A patch of leucines ringed by charged side chains poses two chemical problems at once: a binder has to cover the greasy middle and still suit the polar rim. The site here, on a TrkA-N domain protein from Halobacterium, is such a patch, with aspartates and arginines around its edge.

The target sequence: MPDTTTTADTPTHAPTAVIGGGHTGHEVATRLLAYDSPVTHITTSPPPADTPDSLTVHVVPALDGTALRAVPGDRPHTVVVMCVDDANSLLVAQLARSRLDPTHLIVHITTPSRSPAFERLDADIITTPHALAAATVDSHPAPRASTHHSNENA

The starting 71-residue minibinder: SLESVLDYVKEETEDEAEFEEFEEKLRRLMKEPNYRKALSELIEEMEEAIKSGEKVDESLLSSFKNIALFL

Structure prediction before any mutation:
């Protein structure tokens, strides 16, 4: 039955969840759809009207342990925590580690000096100032036309 | 109970003044509606770990101690 083999090597569809983040969290969740995993956004804000049908969105009153029950499956592959403030993110990230124990836990924080508080979570820590600085620099033109060579222009 | 969790943290904290500041901040945080439910859930996980007689997991203890520092 060779007709069904074109995607046989596609990874298992272990779910990914994005917790919070409002508009930024929605953008993260939408971009994660490109990775062939089911994506759920758990948020306190209604999603935009143009939200892809493939994105599952749960609107909840608060980001707490009850909200984590909306994460599908017993053990998600990736959980991204982007709550409104760093205290909420620490609470939710620890609950996610304790209750879901995802393979990858990513926590977004807004105040870089608070990073040490998250170090025991076995999580990838993304800080707003660092991420914005990196993206801003990456938008800078490549160094002085040295990207490939001017001799290709001849 | 909260008292049993606080007793555990007190034993894990060498500086009494540091513990007293932590307790005060934690009790204030528990009165905040935005955090109360999630914090109560974390306290319950601390209680269950303590009752089991096993060492409390380092991430759980660390997160619990650090949450009060955000206030």
């Amino acid at each position: 039955m060779p007709d069904t083999t074109t995607t046989a090597d596609t990874p298992t569809h272990a779910p990914t969840a994005v917790i919070g983040g409002g508009h930024t969290g929605h953008e993260v969740a939408t971009r994660l759809l490109a990775y062939d995993s089911p994506v759920t956004h758990i948020t306190t804000s209604p999603p935009p009207a143009d939200t892809p049908d493939s994105l599952t969105v749960h609107v909840v009153p608060a980001l707490d342990g009850t909200a984590l029950r909306a994460v599908p499956g017993d053990r998600p592959h990736t959980v991204v925590v982007m709550c409104v403030d760093d205290a909420n993110s620490l609470l939710v990230a620890q609950l996610a580690r304790s209750r879901l124990d995802p393979t990858h836990l990513i926590v977004h924080i807004t105040t870089p000096s608070r990073s040490p508080a998250f170090e025991r979570l076995d999580a990838d820590i993304i800080t707003t100032p660092h991420a914005l600085a990196a993206a801003t620099v990456d938008s800078h033109p490549a160094p002085r036309a040295s990207t490939h060579h001017s001799n290709e222009n001849a | 109970s909260l008292e049993s969790v606080l007793d555990y943290v007190k034993e894990e904290t060498e500086d009494e003044a540091e513990f007293e500041e932590f307790e005060e901040k934690l009790r204030r945080l528990m009165k905040e509606p935005n955090y109360r439910k999630a914090l109560s859930e974390l306290i319950e996980e601390m209680e269950e770990a303590i009752k089991s007689g096993e060492k409390v997991d380092e991430s759980l203890l660390s997160s619990f101690k650090n949450i009060a520092l955000f206030l």

All structures and effects described here come from computation, with no experiment behind them. The binder meets the target with its third and fourth helices. Each candidate makes one or more replacements in the template, the best design up to that point, and is compared with it.

## Proline in helix 3

Does A38P make this a better binder? Yes, the prediction is that it does. Like the alanine before it, Pro38 rests against the target's Asp64 and Leu91, while the binder's Leu42 gains contact with the target's Leu91 and Leu95. The rigid ring, near the start of the helix, may help seat it on the leucines. A38P enters the template.

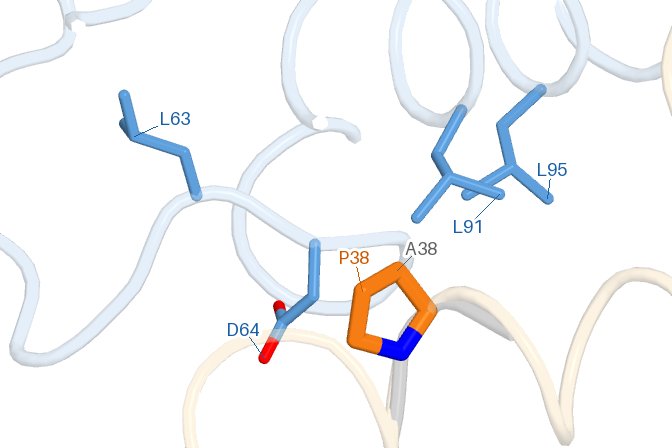
A38P beside the target's Asp64, Leu91 and Leu95, with the old side chain gray, the new one orange and target residues blue. Here and below, any dashes link polar atoms that lie close in one sampled model; the text counts only contacts that most of the models share.

## A methyl group at 63

Does the S63T variant retain less affinity than the template? Yes, far less is predicted. Ser63, in helix 4, lies against the target's Leu90 and hydrogen-bonds to its Gln94. With threonine, no reliable binding arrangement emerges. The hydroxyl is still there, so the added methyl probably lacks room or suits the helix poorly.

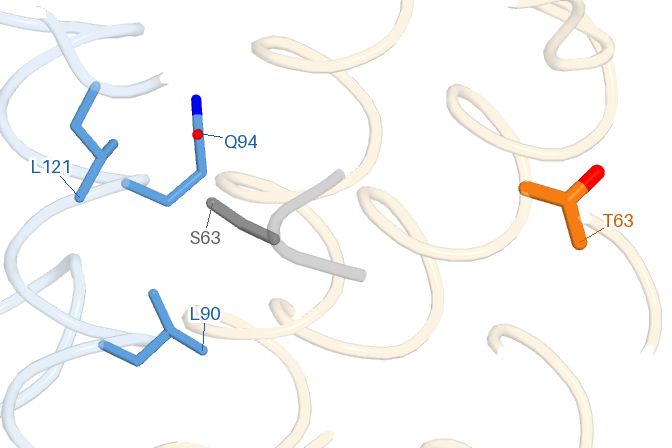
S63T overlaid on the template's pose, with the target's Leu90, Gln94 and Leu121.

## The end of helix 4

How would N66Q/F70V change the interaction? It would weaken it, according to the model. Gln66 still touches the target's Ala117 but loses asparagine's hydrogen bond to that residue's backbone. Val70 gains a backbone hydrogen bond to the target's Arg114, yet no longer reaches Leu90, Ala117 or Phe118 as phenylalanine does. Either loss could be responsible.

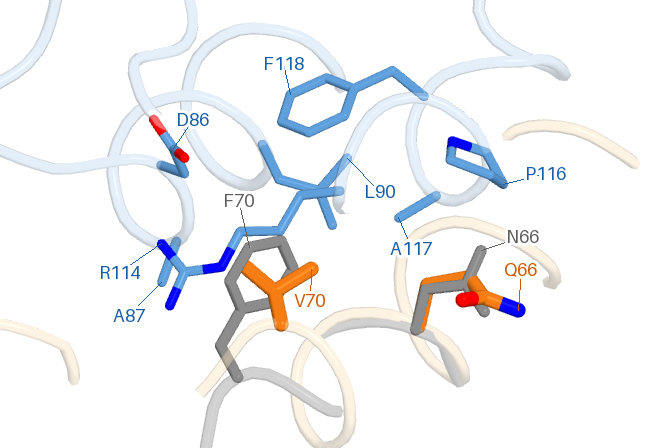
N66Q/F70V with the target's Leu90, Arg114, Ala117 and Phe118.

## A shorter acid at 41

Does E41D enhance binding? No, it sharply reduces predicted binding. Like glutamate, Asp41 in helix 3 hydrogen-bonds to the backbone of the target's Gly65, touches Leu95 and sits near the like-charged Asp64. The losses come elsewhere: the binder's Leu42, Ser63 and Ile67 part from the target's Leu91, Leu90 and Ala87, respectively. Perhaps the shorter side chain keeps its hydrogen bond only by shifting the binder.

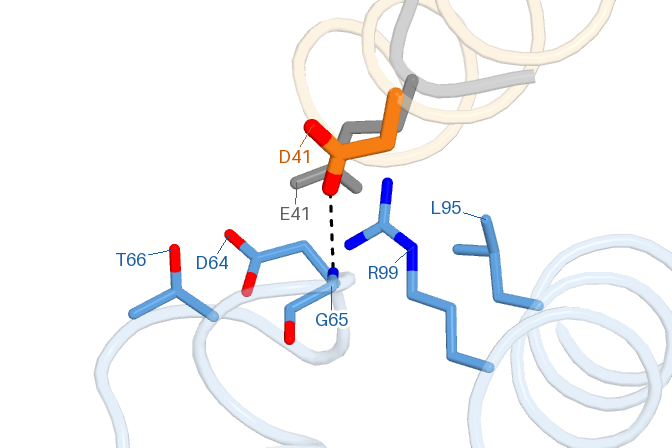
E41D with the target's Asp64, Gly65 and Leu95.

## Arginine in the loop

What does N34R do to affinity? It leaves the computed affinity about where it is. Asn34, in the loop before helix 3, only grazes the target's Asn88, whereas arginine reaches Val84 and forms a salt bridge with Asp85. An exposed ion pair may barely repay the cost of shedding water. The template keeps asparagine.

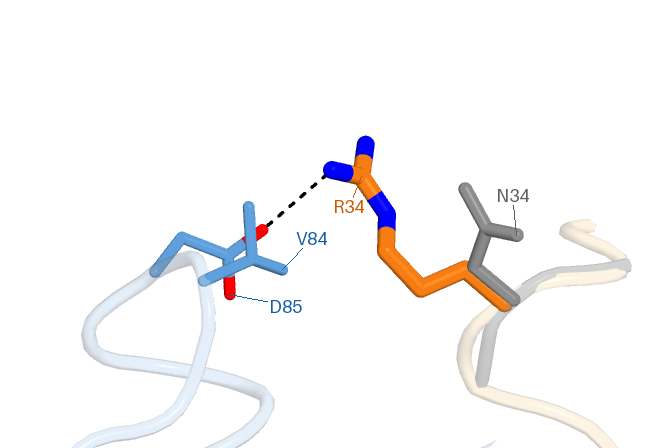
N34R with the target's Val84 and Asp85.

## Hydrophobic side chains for two acids

Does the E41L/E58F variant lose affinity? Yes, a large loss is predicted, and the model cannot place the binder with confidence. Leucine cannot make Glu41's hydrogen bond to the target's Gly65, and phenylalanine cannot form the salt bridge from Glu58, in helix 4, to the target's Arg120. Their separate costs are unknown.

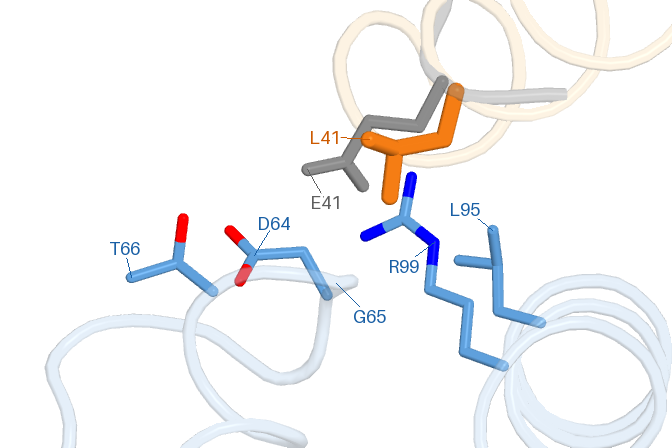
E41L overlaid on the template's pose, with the target's Asp64, Gly65 and Leu95.

## Two glutamines

Does E58Q/N66Q make a better binder? No, a much worse one is expected. Neutral Gln58 gives up the salt bridge to the target's Arg120, and Gln66 hardly brushes Ala117, its hydrogen bond gone. The binder's Glu41 and Ser59 find new polar contacts, but Leu42, Ser63 and Ile67 each lose a packing contact, suggesting a poorer fit in the middle.

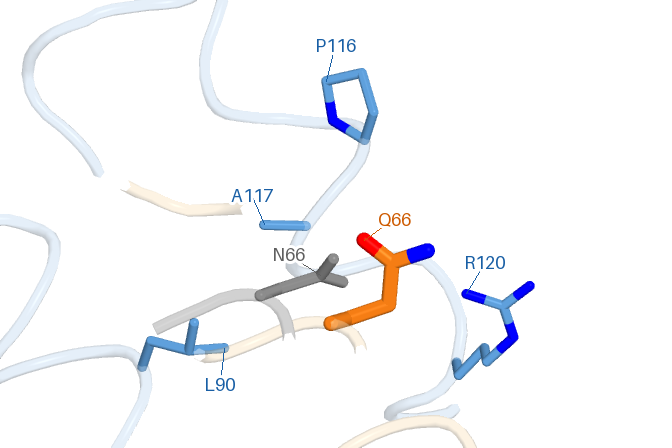
N66Q with the target's Pro116, Ala117 and Arg120.

## Across both helices

Does E45Q/N66V/I67L retain less affinity than the template? Yes, much less in the model. Gln45, in helix 3, keeps the hydrogen bond to the target's Ser98 but loses the salt bridge to Arg99. Val66 touches the target's Ala117 without hydrogen bonding. Leu67 makes no lasting contact where isoleucine covers the target's Ala87, Leu90 and Leu91. All three could contribute.

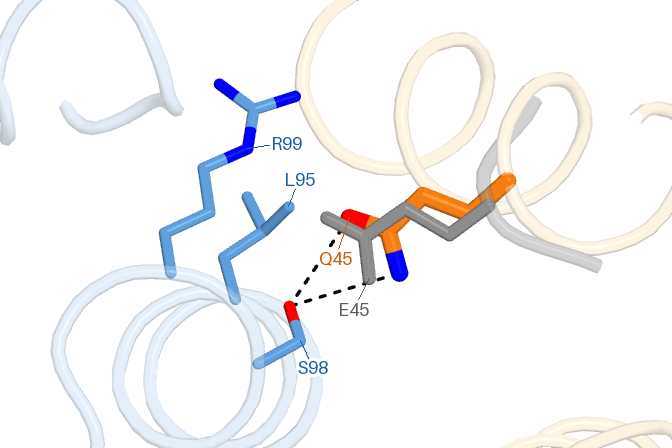
E45Q with the target's Leu95, Ser98 and Arg99.

## More bulk along helix 4

How would S59N/N66M/F70W change the interaction? It would likely weaken it greatly, and no convincing complex is found. In the template, Ser59 hydrogen-bonds to the target's Gln94, Asn66 to the Ala117 backbone, and Phe70 nestles between Leu90 and Phe118. Every replacement is larger, so crowding is plausible, though none is tested alone.

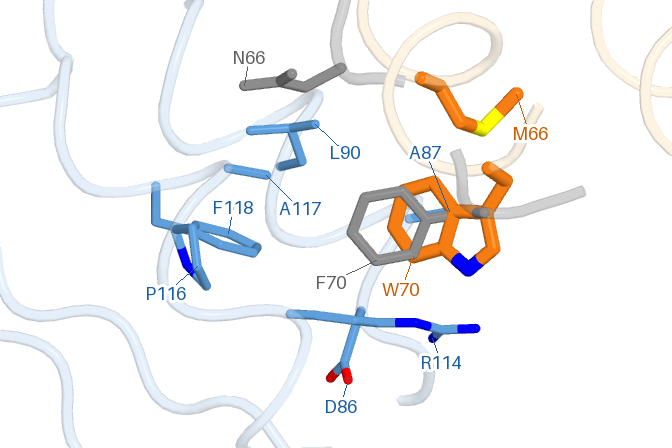
N66M/F70W with the target's Leu90, Arg114, Ala117 and Phe118.

## Three conservative replacements

Does F22M/K37R/I67V enhance binding? Yes, it enhances modelled binding. Position 22, in helix 2, stays clear of the target. Arg37, in helix 3, repeats lysine's salt bridge to the target's Asp64 and hydrogen bond to Thr66. Val67, branched close to the backbone like isoleucine, covers the same Ala87, Leu90 and Leu91. The unchanged contacts explain neither the gain nor which replacement supplies it. All three join the template.

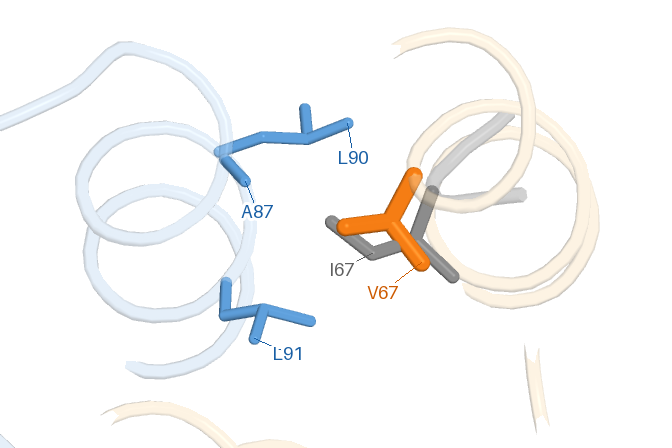
I67V with the target's Ala87, Leu90 and Leu91.

## Valine and tyrosine in helix 3

What does P38V/E41Y do to affinity? It greatly reduces the predicted affinity, leaving the binder's placement uncertain. Valine removes the proline ring that lies against the target's Asp64 and Leu91, and tyrosine puts a bulky aromatic group where Glu41 bonds to the Gly65 backbone. Either might unseat the helix.

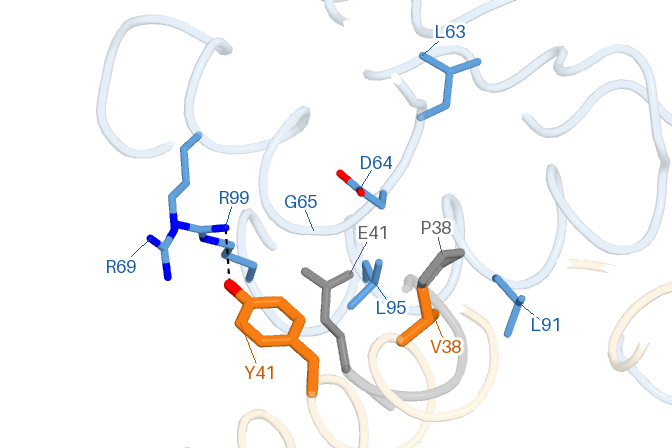
P38V/E41Y with the target's Asp64, Gly65, Leu91 and Leu95.

## Redistributing the acids

Does Y35D/E41D/E58Q lose affinity? Yes, the computed loss is large. Tyr35, at the start of helix 3, hydrogen-bonds to the target's Asp85 and lies across Ala87, Asn88 and Leu91; aspartate merely skims Asn88. Gln58 touches the target's Arg120 without a salt bridge. Asp41, already unfavorable alone, keeps its contacts, but the binder's Arg37 loses its polar bonds and Leu42 leaves the target's Leu95.

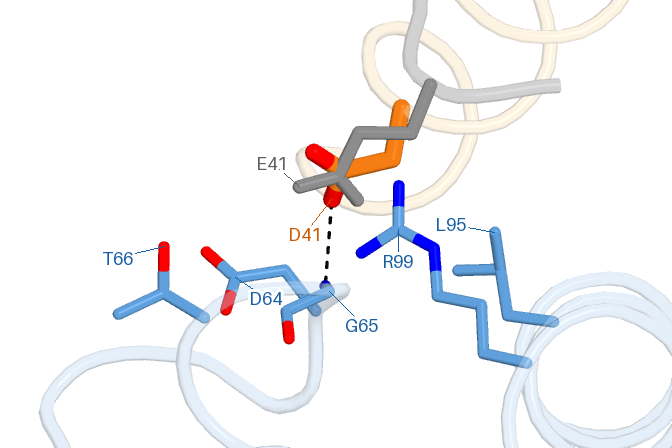
E41D with the target's Asp64, Gly65, Thr66 and Leu95.

## Amides at 45 and 70

Does E45N/F70Q make a better binder? No, the prediction is far worse, with no dependable docking arrangement. Asparagine is shorter than Glu45 and lacks the charge that pairs with the target's Arg99. Glutamine brings a polar group to the spot where Phe70 meets the target's Leu90 and Phe118. Both are plausible liabilities.

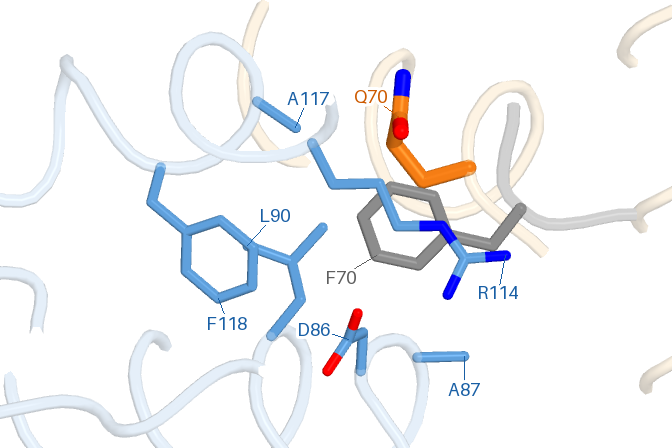
F70Q overlaid on the template's pose, with the target's Leu90, Arg114 and Phe118.

## Neutral groups at the rim

Does R37Y/E58Q/S59N retain less affinity than the template? Yes, it is expected to retain far less, and its position on the target is unresolved. Without Arg37 and Glu58, the salt bridges to the target's Asp64 and Arg120 cannot form. Asparagine may also disturb Ser59's hydrogen bond to the target's Gln94. The effects cannot be separated.

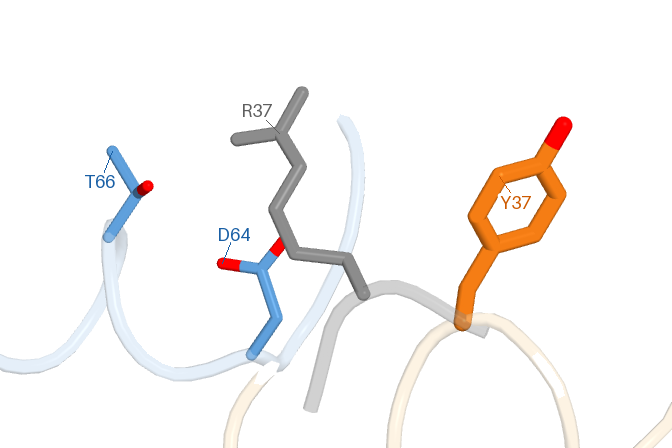
R37Y with the target's Asp64 and Thr66.

## An acid at 62

How would S62D change the interaction? It is predicted to weaken it. Ser62, in helix 4, rests against the target's Arg120, and aspartate keeps that contact while adding a salt bridge. The contacts alone do not explain the decline. Possibly the new acid repels the binder's Glu58, one turn away and paired with the same arginine.

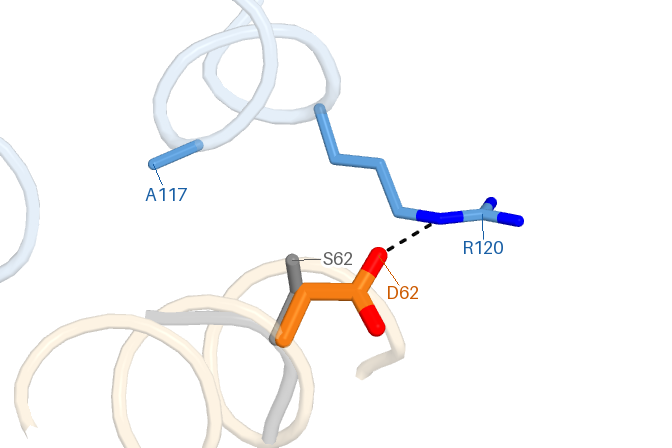
S62D with the target's Ala117 and Arg120.

## Both ends of the interface

Does N34R/F70L enhance binding? Yes, predicted binding improves. Arg34 again reaches the target's Val84 and pairs with Asp85. Leu70 gives up the target's Ala117 but keeps Asp86, Ala87, Leu90, Arg114 and Phe118, adding a backbone hydrogen bond to Arg114. N34R alone makes little difference on an earlier template, which points toward leucine without isolating it. Both are kept.

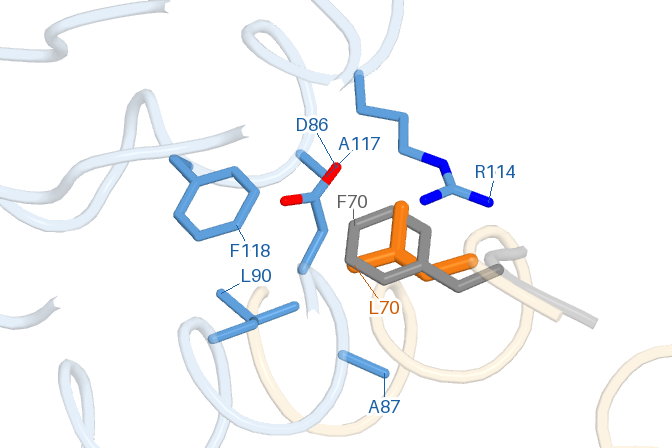
F70L with the target's Asp86, Leu90, Arg114 and Phe118.

## What this target wants

The best design overall carries F22M/N34R/K37R/A38P/I67V/F70L. It is predicted to bind far better than the start, with a confidently modelled interface.

Its sequence: SLESVLDYVKEETEDEAEFEEMEEKLRRLMKEPRYRRPLSELIEEMEEAIKSGEKVDESLLSSFKNVALLL

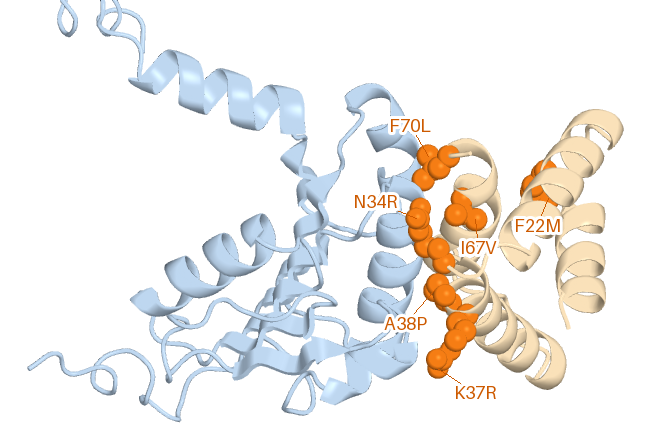
The final complex, with the target pale blue, the binder pale orange and side chains that differ from the start as orange spheres.

The predictions favor closely fitted, mostly nonpolar side chains over the target's Leu90, Leu91 and Leu95: the binder's Tyr35, Pro38, Leu39, Leu42 and Val67, with Leu70 extending to the target's Phe118. Small serines at binder positions 59 and 63 suit the target's Gln94, and asparagine at 66 suits the Ala117 backbone.

At the rim, they favor a positive charge at binder position 37 for the target's Asp64, and glutamates at 41, 45 and 58 for its Gly65 backbone, Arg99 and Arg120. Arginine at 34 appears optional.

The clearest things to avoid are threonine at 63 and aspartate at 41 or 62, each unfavorable alone. Neutralizing the rim, or placing valine, glutamine or tryptophan at 70, also fares poorly, though only tested alongside other replacements. In these models, an extra salt bridge is no guarantee of improvement, and preserving the fit over the leucines seems the safer priority.